The target is bacterial phosphoribosylpyrophosphate synthetase.

Target sequence: MSIHAYRTVAEAVRALEQRGFTANFELIGKTFRAVESGKTFAPGDLTIVEHHRFEGASDPEELAVVYAIQAKDGTRGTLVDAYGVYANPDLSAFLKDVSIQEDRAA

Starting binder: NRVSRNKLIRILRKFLRKIKKKIKKVKIKKEEASKYSRFLNLFTRAEKYLLELEDSEEDTVPEKTAKKIMKTLKKLYKAYLEIAQ

A model of the two together, with the target as the first chain:
């Protein structure tokens, strides 16, 4: 059973970077990109490998999710977003068409 | 050529504490969600740098690392201003 391996978003991102997810992804408008390279990706280029949700004690502004994402070109990176009242609806729409990896049992 | 690790830690801790208080005072509109996402990504990156410095055994870091950290803090403050205005 896996109960939060990470207490904070930053701890999760750091751990994922040590596992090779070193790019920083972001959605600007409707454009999904790797910040460092400027390279853009369509939903079909991407797979969500895993994700981690975080809850603040009493403040909805502290609701965050970290996605570990792999692109077809070999780029691996992380994406941080809010969920709940501050969730980015453009990101939700974009991720709707992104494949999700499910083999975490082994 | 190299910068004090403890000085950077103090700068990061103070800055992150201040920006967290500031962002809590902002009422974020639905159409500003992408700006908040950018702020959150930058905030997370700054927190990650702090964790790395806290775990380091070295007393100093390369100047280029310090510049990268300071550049991230500058971007983070600008991202906050874009939401607050």
């Amino acid at each position: 059973m896996s109960i939060h391996a990470y207490r904070t978003v930053a701890e999760a991102v750091r751990a994922l970077e040590q596992r090779g997810f070193t790019a920083n992804f972001e959605l600007i408008g409707k454009t999904f990109r790797a910040v460092e390279s400027g390279k853009t990706f369509a939903p079909g280029d991407l797979t969500i490998v895993e994700h981690h949700r975080f809850e603040g004690a009493s403040d909805p502004e502290e609701l965050a999710v970290v996605y570990a994402i792999q692109a077809k070109d070999g780029t691996r990176g992380t994406l941080v977003d809010a969920y709940g009242v501050y969730a980015n609806p453009d990101l939700s729409a974009f991720l709707k068409d992104v494949s999700i990896q499910e083999d975490r049992a082994a | 050529n190299r910068v004090s690790r403890n000085k950077l830690i103090r700068i990061l801790r103070k800055f992150l504490r201040k920006i967290k208080k500031k962002i809590k005072k902002v009422k974020i509109k639905k159409e500003e969600a992408s700006k908040y996402s950018r702020f959150l990504n930058l905030f997370t990156r700054a927190e990650k740098y702090l964790l790395e410095l806290e775990d380091s055994e070295e007393d100093t870091v390369p100047e280029k690392t310090a510049k990268k950290i300071m550049k991230t803090l500058k971007k983070l403050y600008k991202a906050y201003l874009e939401i607050a205005q």

All structures and changes in binding described here come from computer prediction, not from the lab.

Predicted to be weaker or stronger: the binder with tyrosine in place of Ala33, in its second helix?

Result: Stronger. Alanine only grazes the target's loop from Tyr86 to Pro89. Tyrosine lies against Val85, Tyr86, Ala87 and Pro89 and hydrogen-bonds to the backbone of Val85, so its longer reach and polar tip probably explain the gain. This design becomes the template, the best so far, on which the next swap is made.

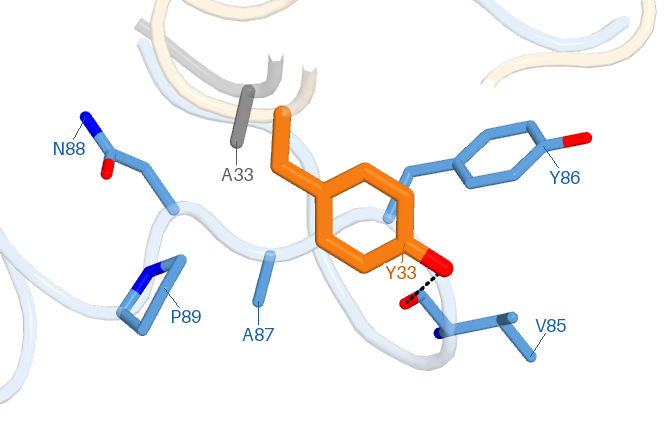
Tyrosine in place of Ala33 beside target residues Val85 to Pro89, with the old side chain gray, the new one orange and the target's residues blue. These views use one predicted model apiece and draw its polar contacts as dashes; the text goes by what most predictions agree on, which may be fewer bonds.

Should we expect phenylalanine in place of Ile23, in the binder's first helix, to leave binding intact, or change it?

Result: Change it, for the worse. Neither side chain keeps hold of the target, but the binder's Asn41 stops resting on the target's Val80. The ring may disturb how the binder's helices sit together. The template stays.

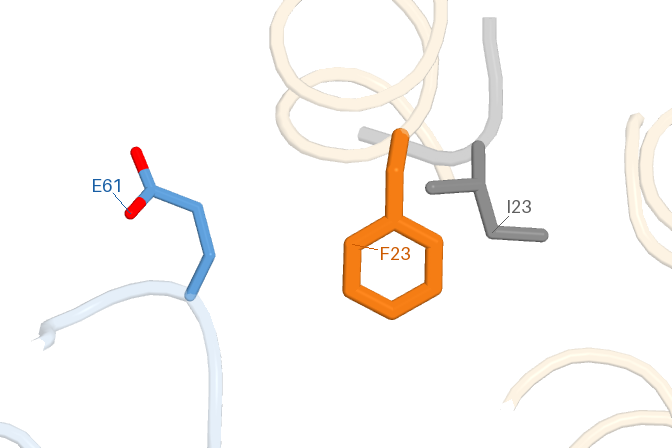
Phenylalanine in place of Ile23, with target Glu61.

Do histidine in place of Phe43 and asparagine in place of Glu52, both in the second helix, improve or worsen predicted binding?

Result: They improve it. Glu52 sits near the target's Glu17, a like charge; asparagine removes that repulsion and hydrogen-bonds to the target's Arg14. His43 gives up phenylalanine's contact with the target's Glu61. Charge relief is a plausible cause, though the swaps cannot be separated. Both enter the template.

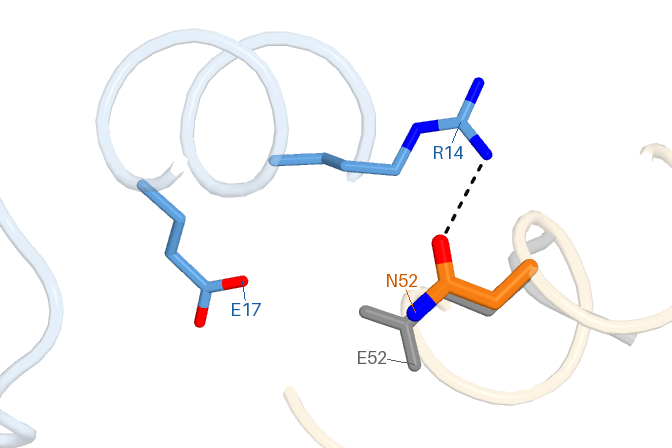
Asparagine in place of Glu52, with target Arg14 and Glu17.

Is predicted binding better with phenylalanine in place of Ile23 and, in the second helix, lysine in place of Arg45, or not?

Result: Not. It's far worse. Arg45 brushes the target's Asn24 and Val35, whereas neither new residue makes a lasting contact. Elsewhere the binder loses touches on the target's Val85 and Asn88 and gains others. Phe23 has already hurt alone, so lysine need not be the cause. We keep the template.

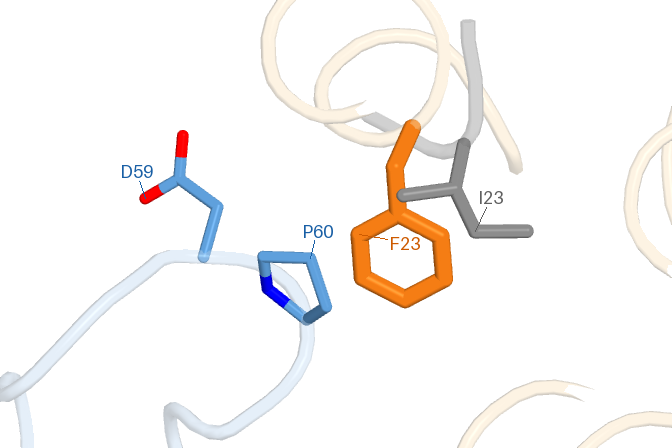
Phenylalanine in place of Ile23, with target Asp59 and Pro60.

Is it neutral for predicted binding to put phenylalanine in place of both Ile23 and the second helix's Tyr36, with lysine in place of Arg45?

Result: No, it's highly detrimental. Phe36 keeps tyrosine's contacts with the target's Ala82 and Tyr86, Phe23 reaches its Pro60, and Lys45 finds no steady partner. The binder's Thr44 leaves the target's Val80. The outcome resembles the previous step's, so the shared swaps are the likelier cause. None is kept.

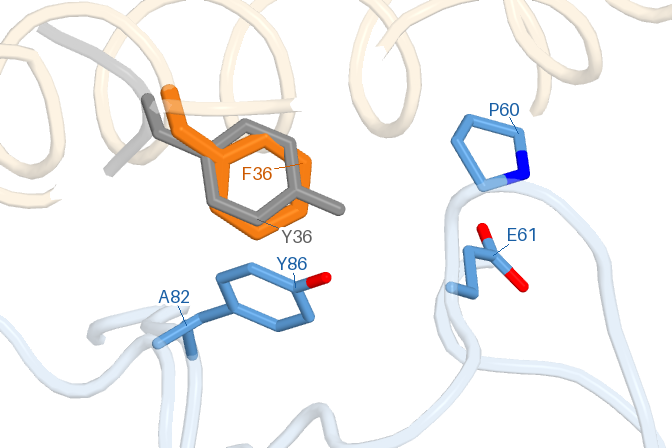
Phenylalanine in place of Tyr36, with target Pro60, Glu61, Ala82 and Tyr86.

True or false: lysine in place of Ser37, tyrosine in place of Leu40 and aspartate in place of Lys48, all in the second helix, would boost predicted affinity.

Result: False; it falls sharply. In the template, Ser37 hydrogen-bonds to the target's Asp81, Leu40 lies against its Asp81 and Ala82, and Lys48 forms a salt bridge with its Glu17. The variant cannot be placed reliably, so its contacts are unknown. Crowding and an acid facing Glu17 are both possible causes. The template stands.

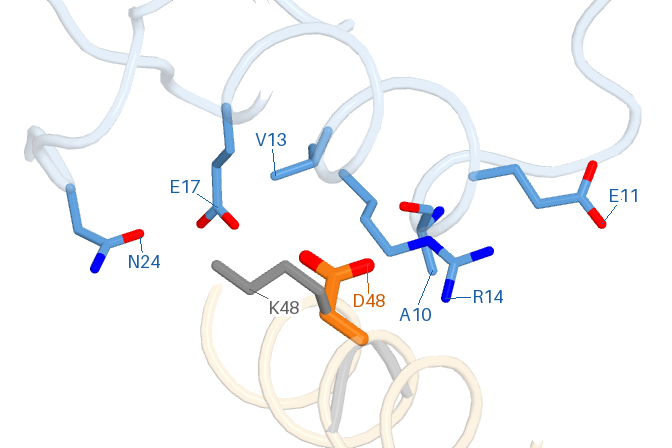
Aspartate in place of Lys48, overlaid on the template's pose, with target Ala10, Val13, Arg14 and Glu17.

Weaker or stronger in the prediction: tyrosine in place of Phe39 with lysine in place of Leu51, both in the second helix?

Result: Weaker. Position 39 stays off the target. Lys51 covers the target's Ala10, Glu11 and Arg14 as leucine does, but a backbone hydrogen bond to Arg14 disappears. A positive charge may sit poorly beside that arginine, or Tyr39 may unsettle the binder. Both are dropped.

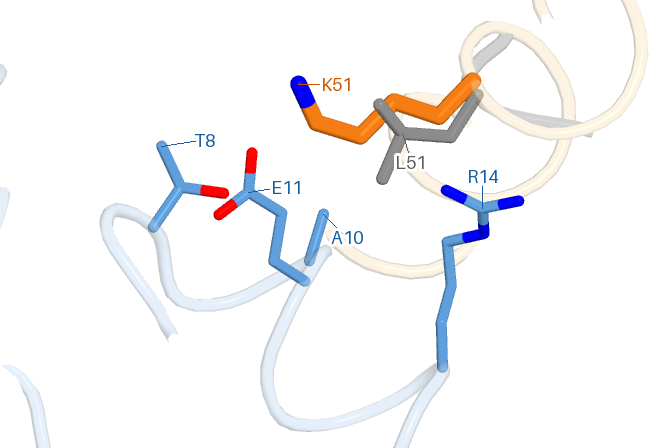
Lysine in place of Leu51, with target Thr8, Ala10, Glu11 and Arg14.

Should we expect alanine in place of Ser37 and threonine in place of Asn41, in the second helix, to preserve binding or change it?

Result: Preserve it. Ser37's hydrogen bond to the target's Asp81 goes, as does Asn41's to the backbone of its Val80, while Thr41 leans on its Glu26. Those bonds appear dispensable, perhaps because water competes for them. With no gain, the template stays.

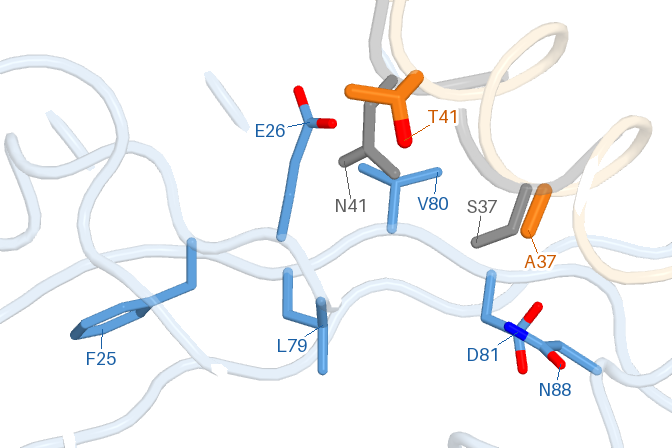
Alanine in place of Ser37 and threonine in place of Asn41, with target Glu26, Val80, Asp81 and Asn88.

Does glycine in place of Ser34, in the second helix, improve or worsen modelled binding?

Result: Neither; it looks neutral. Both residues merely skim the target's Asn88, so there seems little to lose. The template keeps serine.

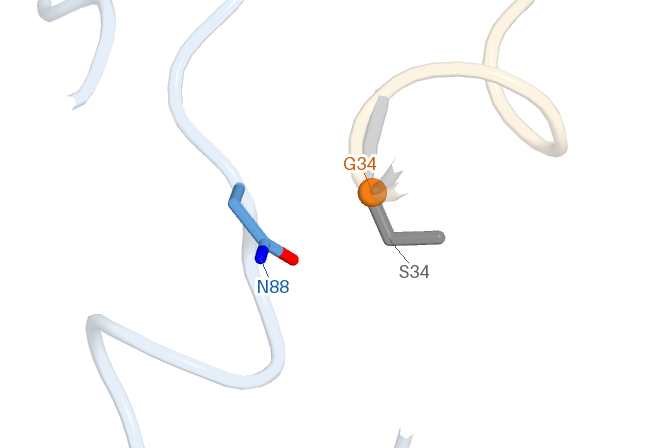
Glycine in place of Ser34, with target Asn88.

Is predicted binding better with tyrosine in place of the first helix's Lys20 and phenylalanine in place of both Tyr36 and Leu40, or not?

Result: Not. It's much worse. In the template, Lys20 has no steady target partner, while Tyr36 and Leu40 both meet the target's Ala82. No dependable binding arrangement emerges for the variant. A ring at position 40 again accompanies a steep drop, though not on its own. All three are discarded.

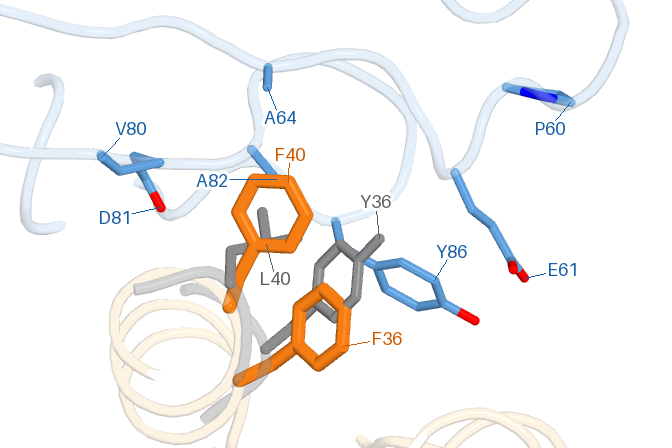
Phenylalanine in place of Leu40 and Tyr36, with target Val80, Asp81, Ala82 and Tyr86.

Are serine in place of Asn41 and aspartate in place of Asn52 a neutral change for predicted binding?

Result: Yes, neutral. Serine loses the hydrogen bond to the backbone of the target's Val80, while aspartate turns the hydrogen bond with its Arg14 into a salt bridge. The effects may cancel, or both may be small. The template is unchanged.

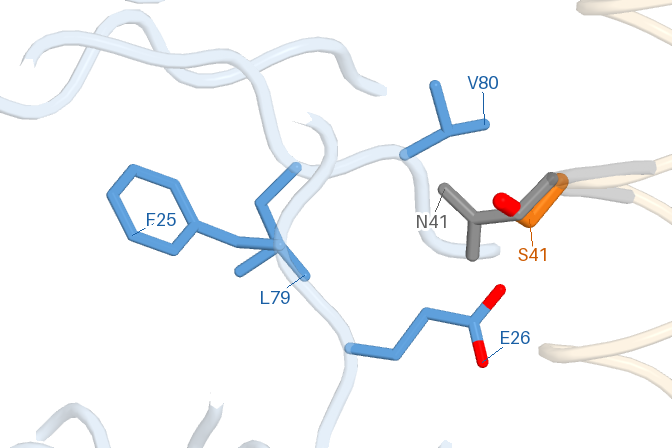
Serine in place of Asn41, with target Phe25, Glu26, Leu79 and Val80.

True or false: phenylalanine in place of Ile23, tyrosine in place of the second helix's Thr44 and tryptophan in place of Asn52 would raise predicted affinity.

Result: False; it drops a long way. Thr44 nestles among the target's Val9, Val13 and Val80, and tyrosine loses Val13. Trp52 gives up the hydrogen bond to the target's Arg14, and Phe23 touches its Glu62. The valine patch may be too tight for a ring, but Phe23 clouds the comparison. Nothing carries forward.

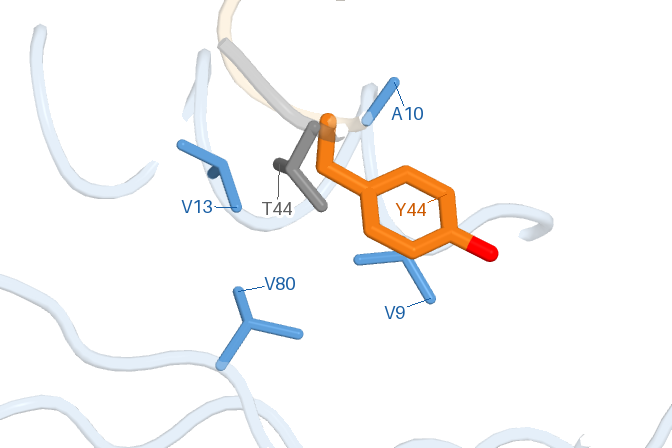
Tyrosine in place of Thr44, with target Val9, Ala10, Val13 and Val80.

Expected to be weaker or stronger: the binder with phenylalanine in place of Leu40 and serine in place of Asn41?

Result: Much weaker. Phe40 picks up the target's Ala64 and Val80 but leaves Ala82, and Ser41 loses the bond to Val80's backbone. The binder's Tyr33 and Thr44 also shed contacts. Since Ser41 was tolerated earlier, suspicion falls on the ring, which may wedge the helix away. The template holds.

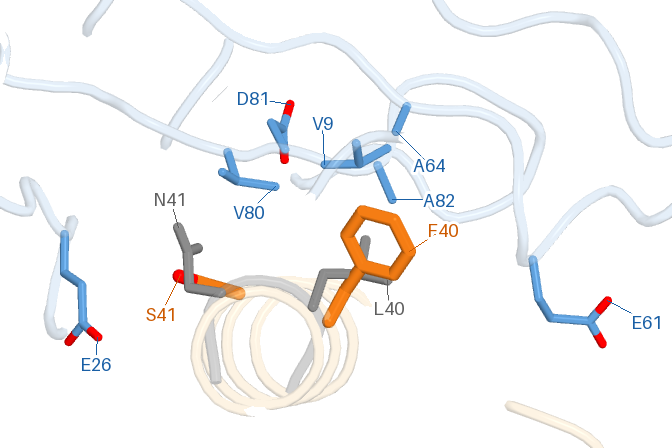
Phenylalanine in place of Leu40 and serine in place of Asn41, with target Glu26, Ala64, Val80 and Ala82.

Should we expect phenylalanine in place of Leu42, lysine in place of Arg45 and alanine in place of Lys48, all in the second helix, to leave binding intact or change it?

Result: Change it, for the better. The binder shifts on the target. Phe42 reaches the target's Glu26 and Val35, where leucine had no steady contact, and Lys45 hydrogen-bonds to the backbone of its Phe25 and Thr78. Ala48 gives up the salt bridge to the target's Glu17 and rests on Val13 and Arg14.

A smaller residue at 48 may let the helix settle differently. Lys45 found no such partners in earlier steps, so its role seems to depend on its neighbors. All three join the template.

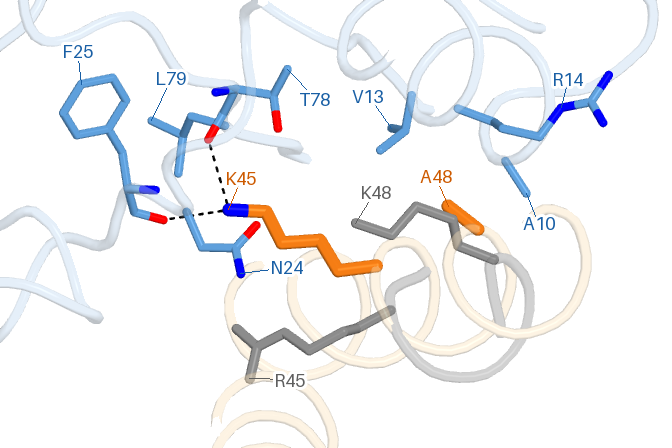
Alanine in place of Lys48 and lysine in place of Arg45, with target Val13, Arg14, Phe25 and Thr78.

Does phenylalanine in place of Tyr36, by itself, improve or worsen predicted binding?

Result: Neither. The ring stays on the target's Tyr86, though it lets go of Glu61 and Ala82. The hydroxyl apparently adds little here. The template retains tyrosine.

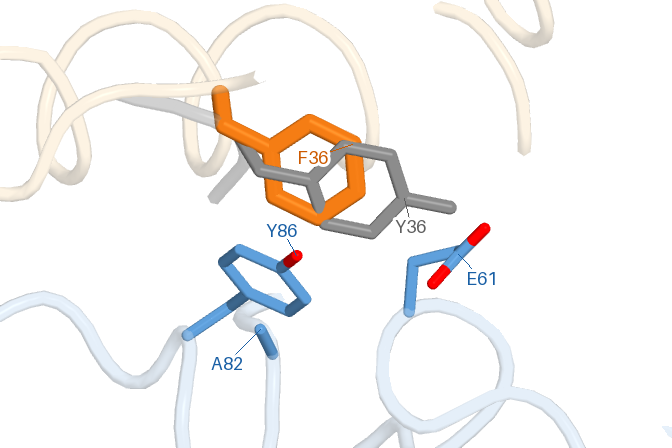
Phenylalanine in place of Tyr36, with target Glu61, Ala82 and Tyr86.

Is computed binding better with glutamine in place of Ser34 and valine in place of Thr44, or not?

Result: Not better; about the same. Gln34 only skims the target's Asn88 and Asp90. Valine, shaped much like threonine, keeps the same contacts with the target's Val9, Ala10, Val13 and Val80, suggesting that size matters more than the hydroxyl. Neither swap is adopted.

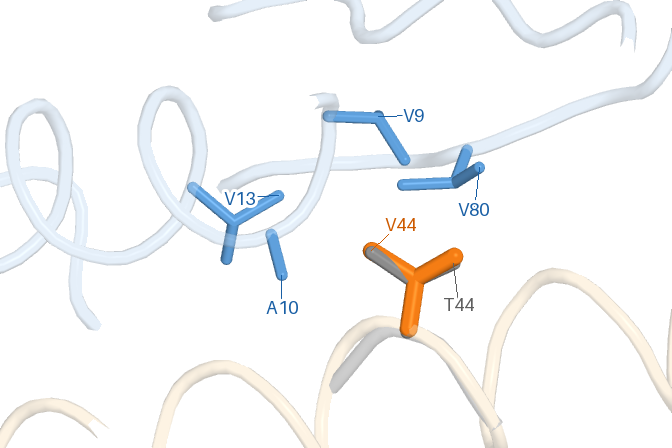
Valine in place of Thr44, with target Val9, Ala10, Val13 and Val80.

Is predicted binding indifferent to glutamine in place of Ser34, arginine in place of Lys45 and glutamate in place of Asp55, all in the second helix?

Result: No, the change is detrimental. Gln34 stays peripheral, and Glu55 keeps the salt bridge to the target's Arg14. Arg45 gains one to the target's Glu17, but both it and the binder's Asn41 lose their bonds to the backbone of Phe25. Arginine may fit this strand less well, though it is not tested alone. The template remains.

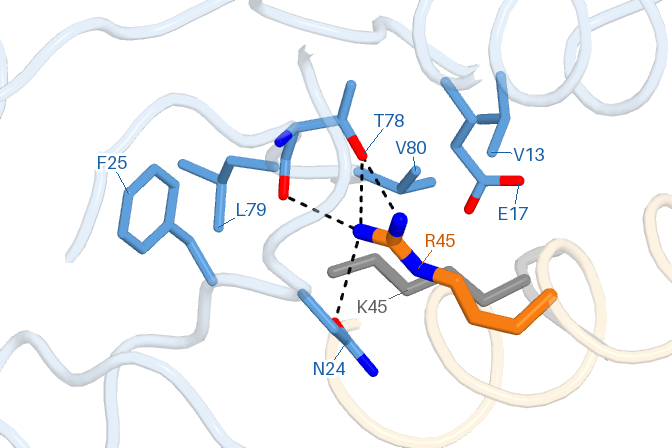
Arginine in place of Lys45, with target Glu17, Asn24, Phe25 and Thr78.

True or false: glutamine in place of Asn52 and, in the third helix, arginine in place of Lys71 would boost predicted affinity.

Result: True, it goes up. Gln52 only brushes the target's Arg14 and Glu17, where asparagine lay against Arg14. Arg71 stays on the target's Val35 but lacks lysine's hydrogen bond to its backbone. These contacts do not explain the gain. Both swaps enter the template.

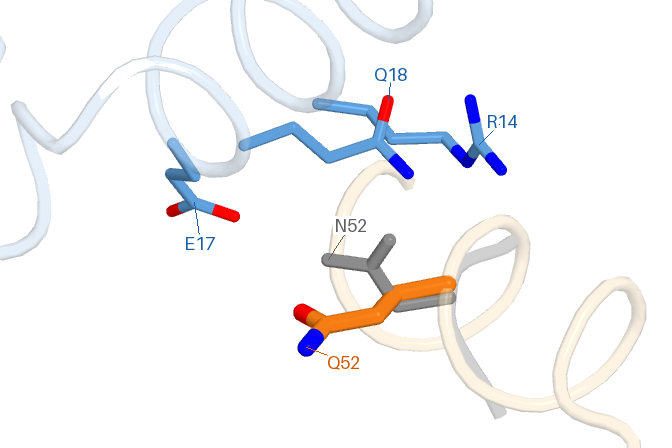
Glutamine in place of Asn52, with target Arg14, Glu17 and Gln18.

Weaker or stronger, as modelled: phenylalanine in place of both Ile23 and Tyr36, with glycine in place of Ser34?

Result: Weaker. Phe23 touches the target's Glu61, Phe36 loses a hydrogen bond to that residue's backbone, and Gly34 largely gives up the target's Asn88 and Pro89. The latter two swaps were each neutral on earlier templates, which points toward Phe23. The template stays.

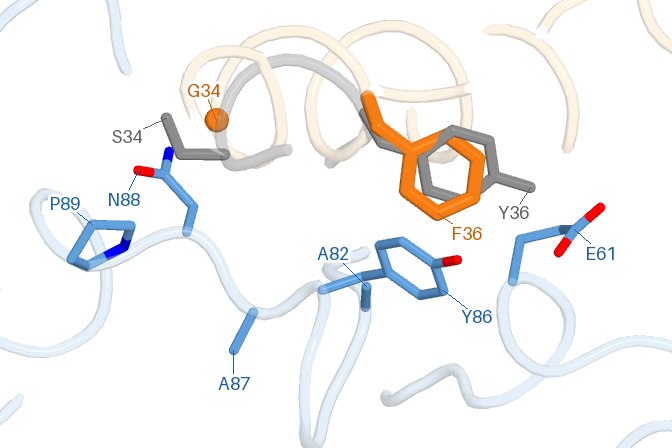
Phenylalanine in place of Tyr36 and glycine in place of Ser34, with target Glu61, Tyr86, Asn88 and Pro89.

The best design overall carries Tyr33, Phe42, His43, Lys45, Ala48, Gln52 and Arg71. It is predicted to bind far better than the starting binder, with a confidently modelled interface.

Its sequence: NRVSRNKLIRILRKFLRKIKKKIKKVKIKKEEYSKYSRFLNFHTKAEAYLLQLEDSEEDTVPEKTAKKIMRTLKKLYKAYLEIAQ

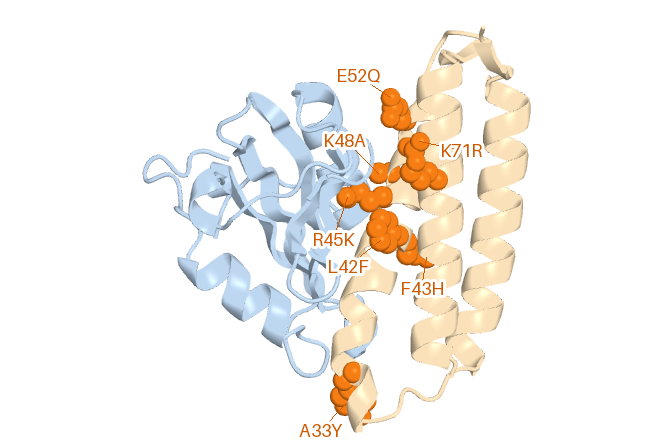
The whole final complex, with the target pale blue, the binder pale orange and the side chains that differ from the start as orange spheres.

What does this target want? The predictions favor a binder whose second helix carries most of the interface, with tyrosine at 33 and an aromatic ring at 36 against the target's Val85–Tyr86 loop. They favor leucine at 40 and a small branched residue at 44 over the target's Val80 and its neighbors. Phe42, Lys45 and Ala48 are favored as a set, meeting the target's Val35, strand backbone and helix respectively.

Along that target helix, the favored binder has leucine at 51, an acid at 55 to pair with the target's Arg14, and an amide at 52, though aspartate is tolerated there. Its third helix rests Arg71 on the target's Val35. Binder positions 34, 37 and 41 accept some substitution.

The predictions argue against phenylalanine at binder position 23 and rings at 40. Less certainly, since these only came with other swaps, they disfavor rings at 44 and 52, an acid at 48 and lysine at 51.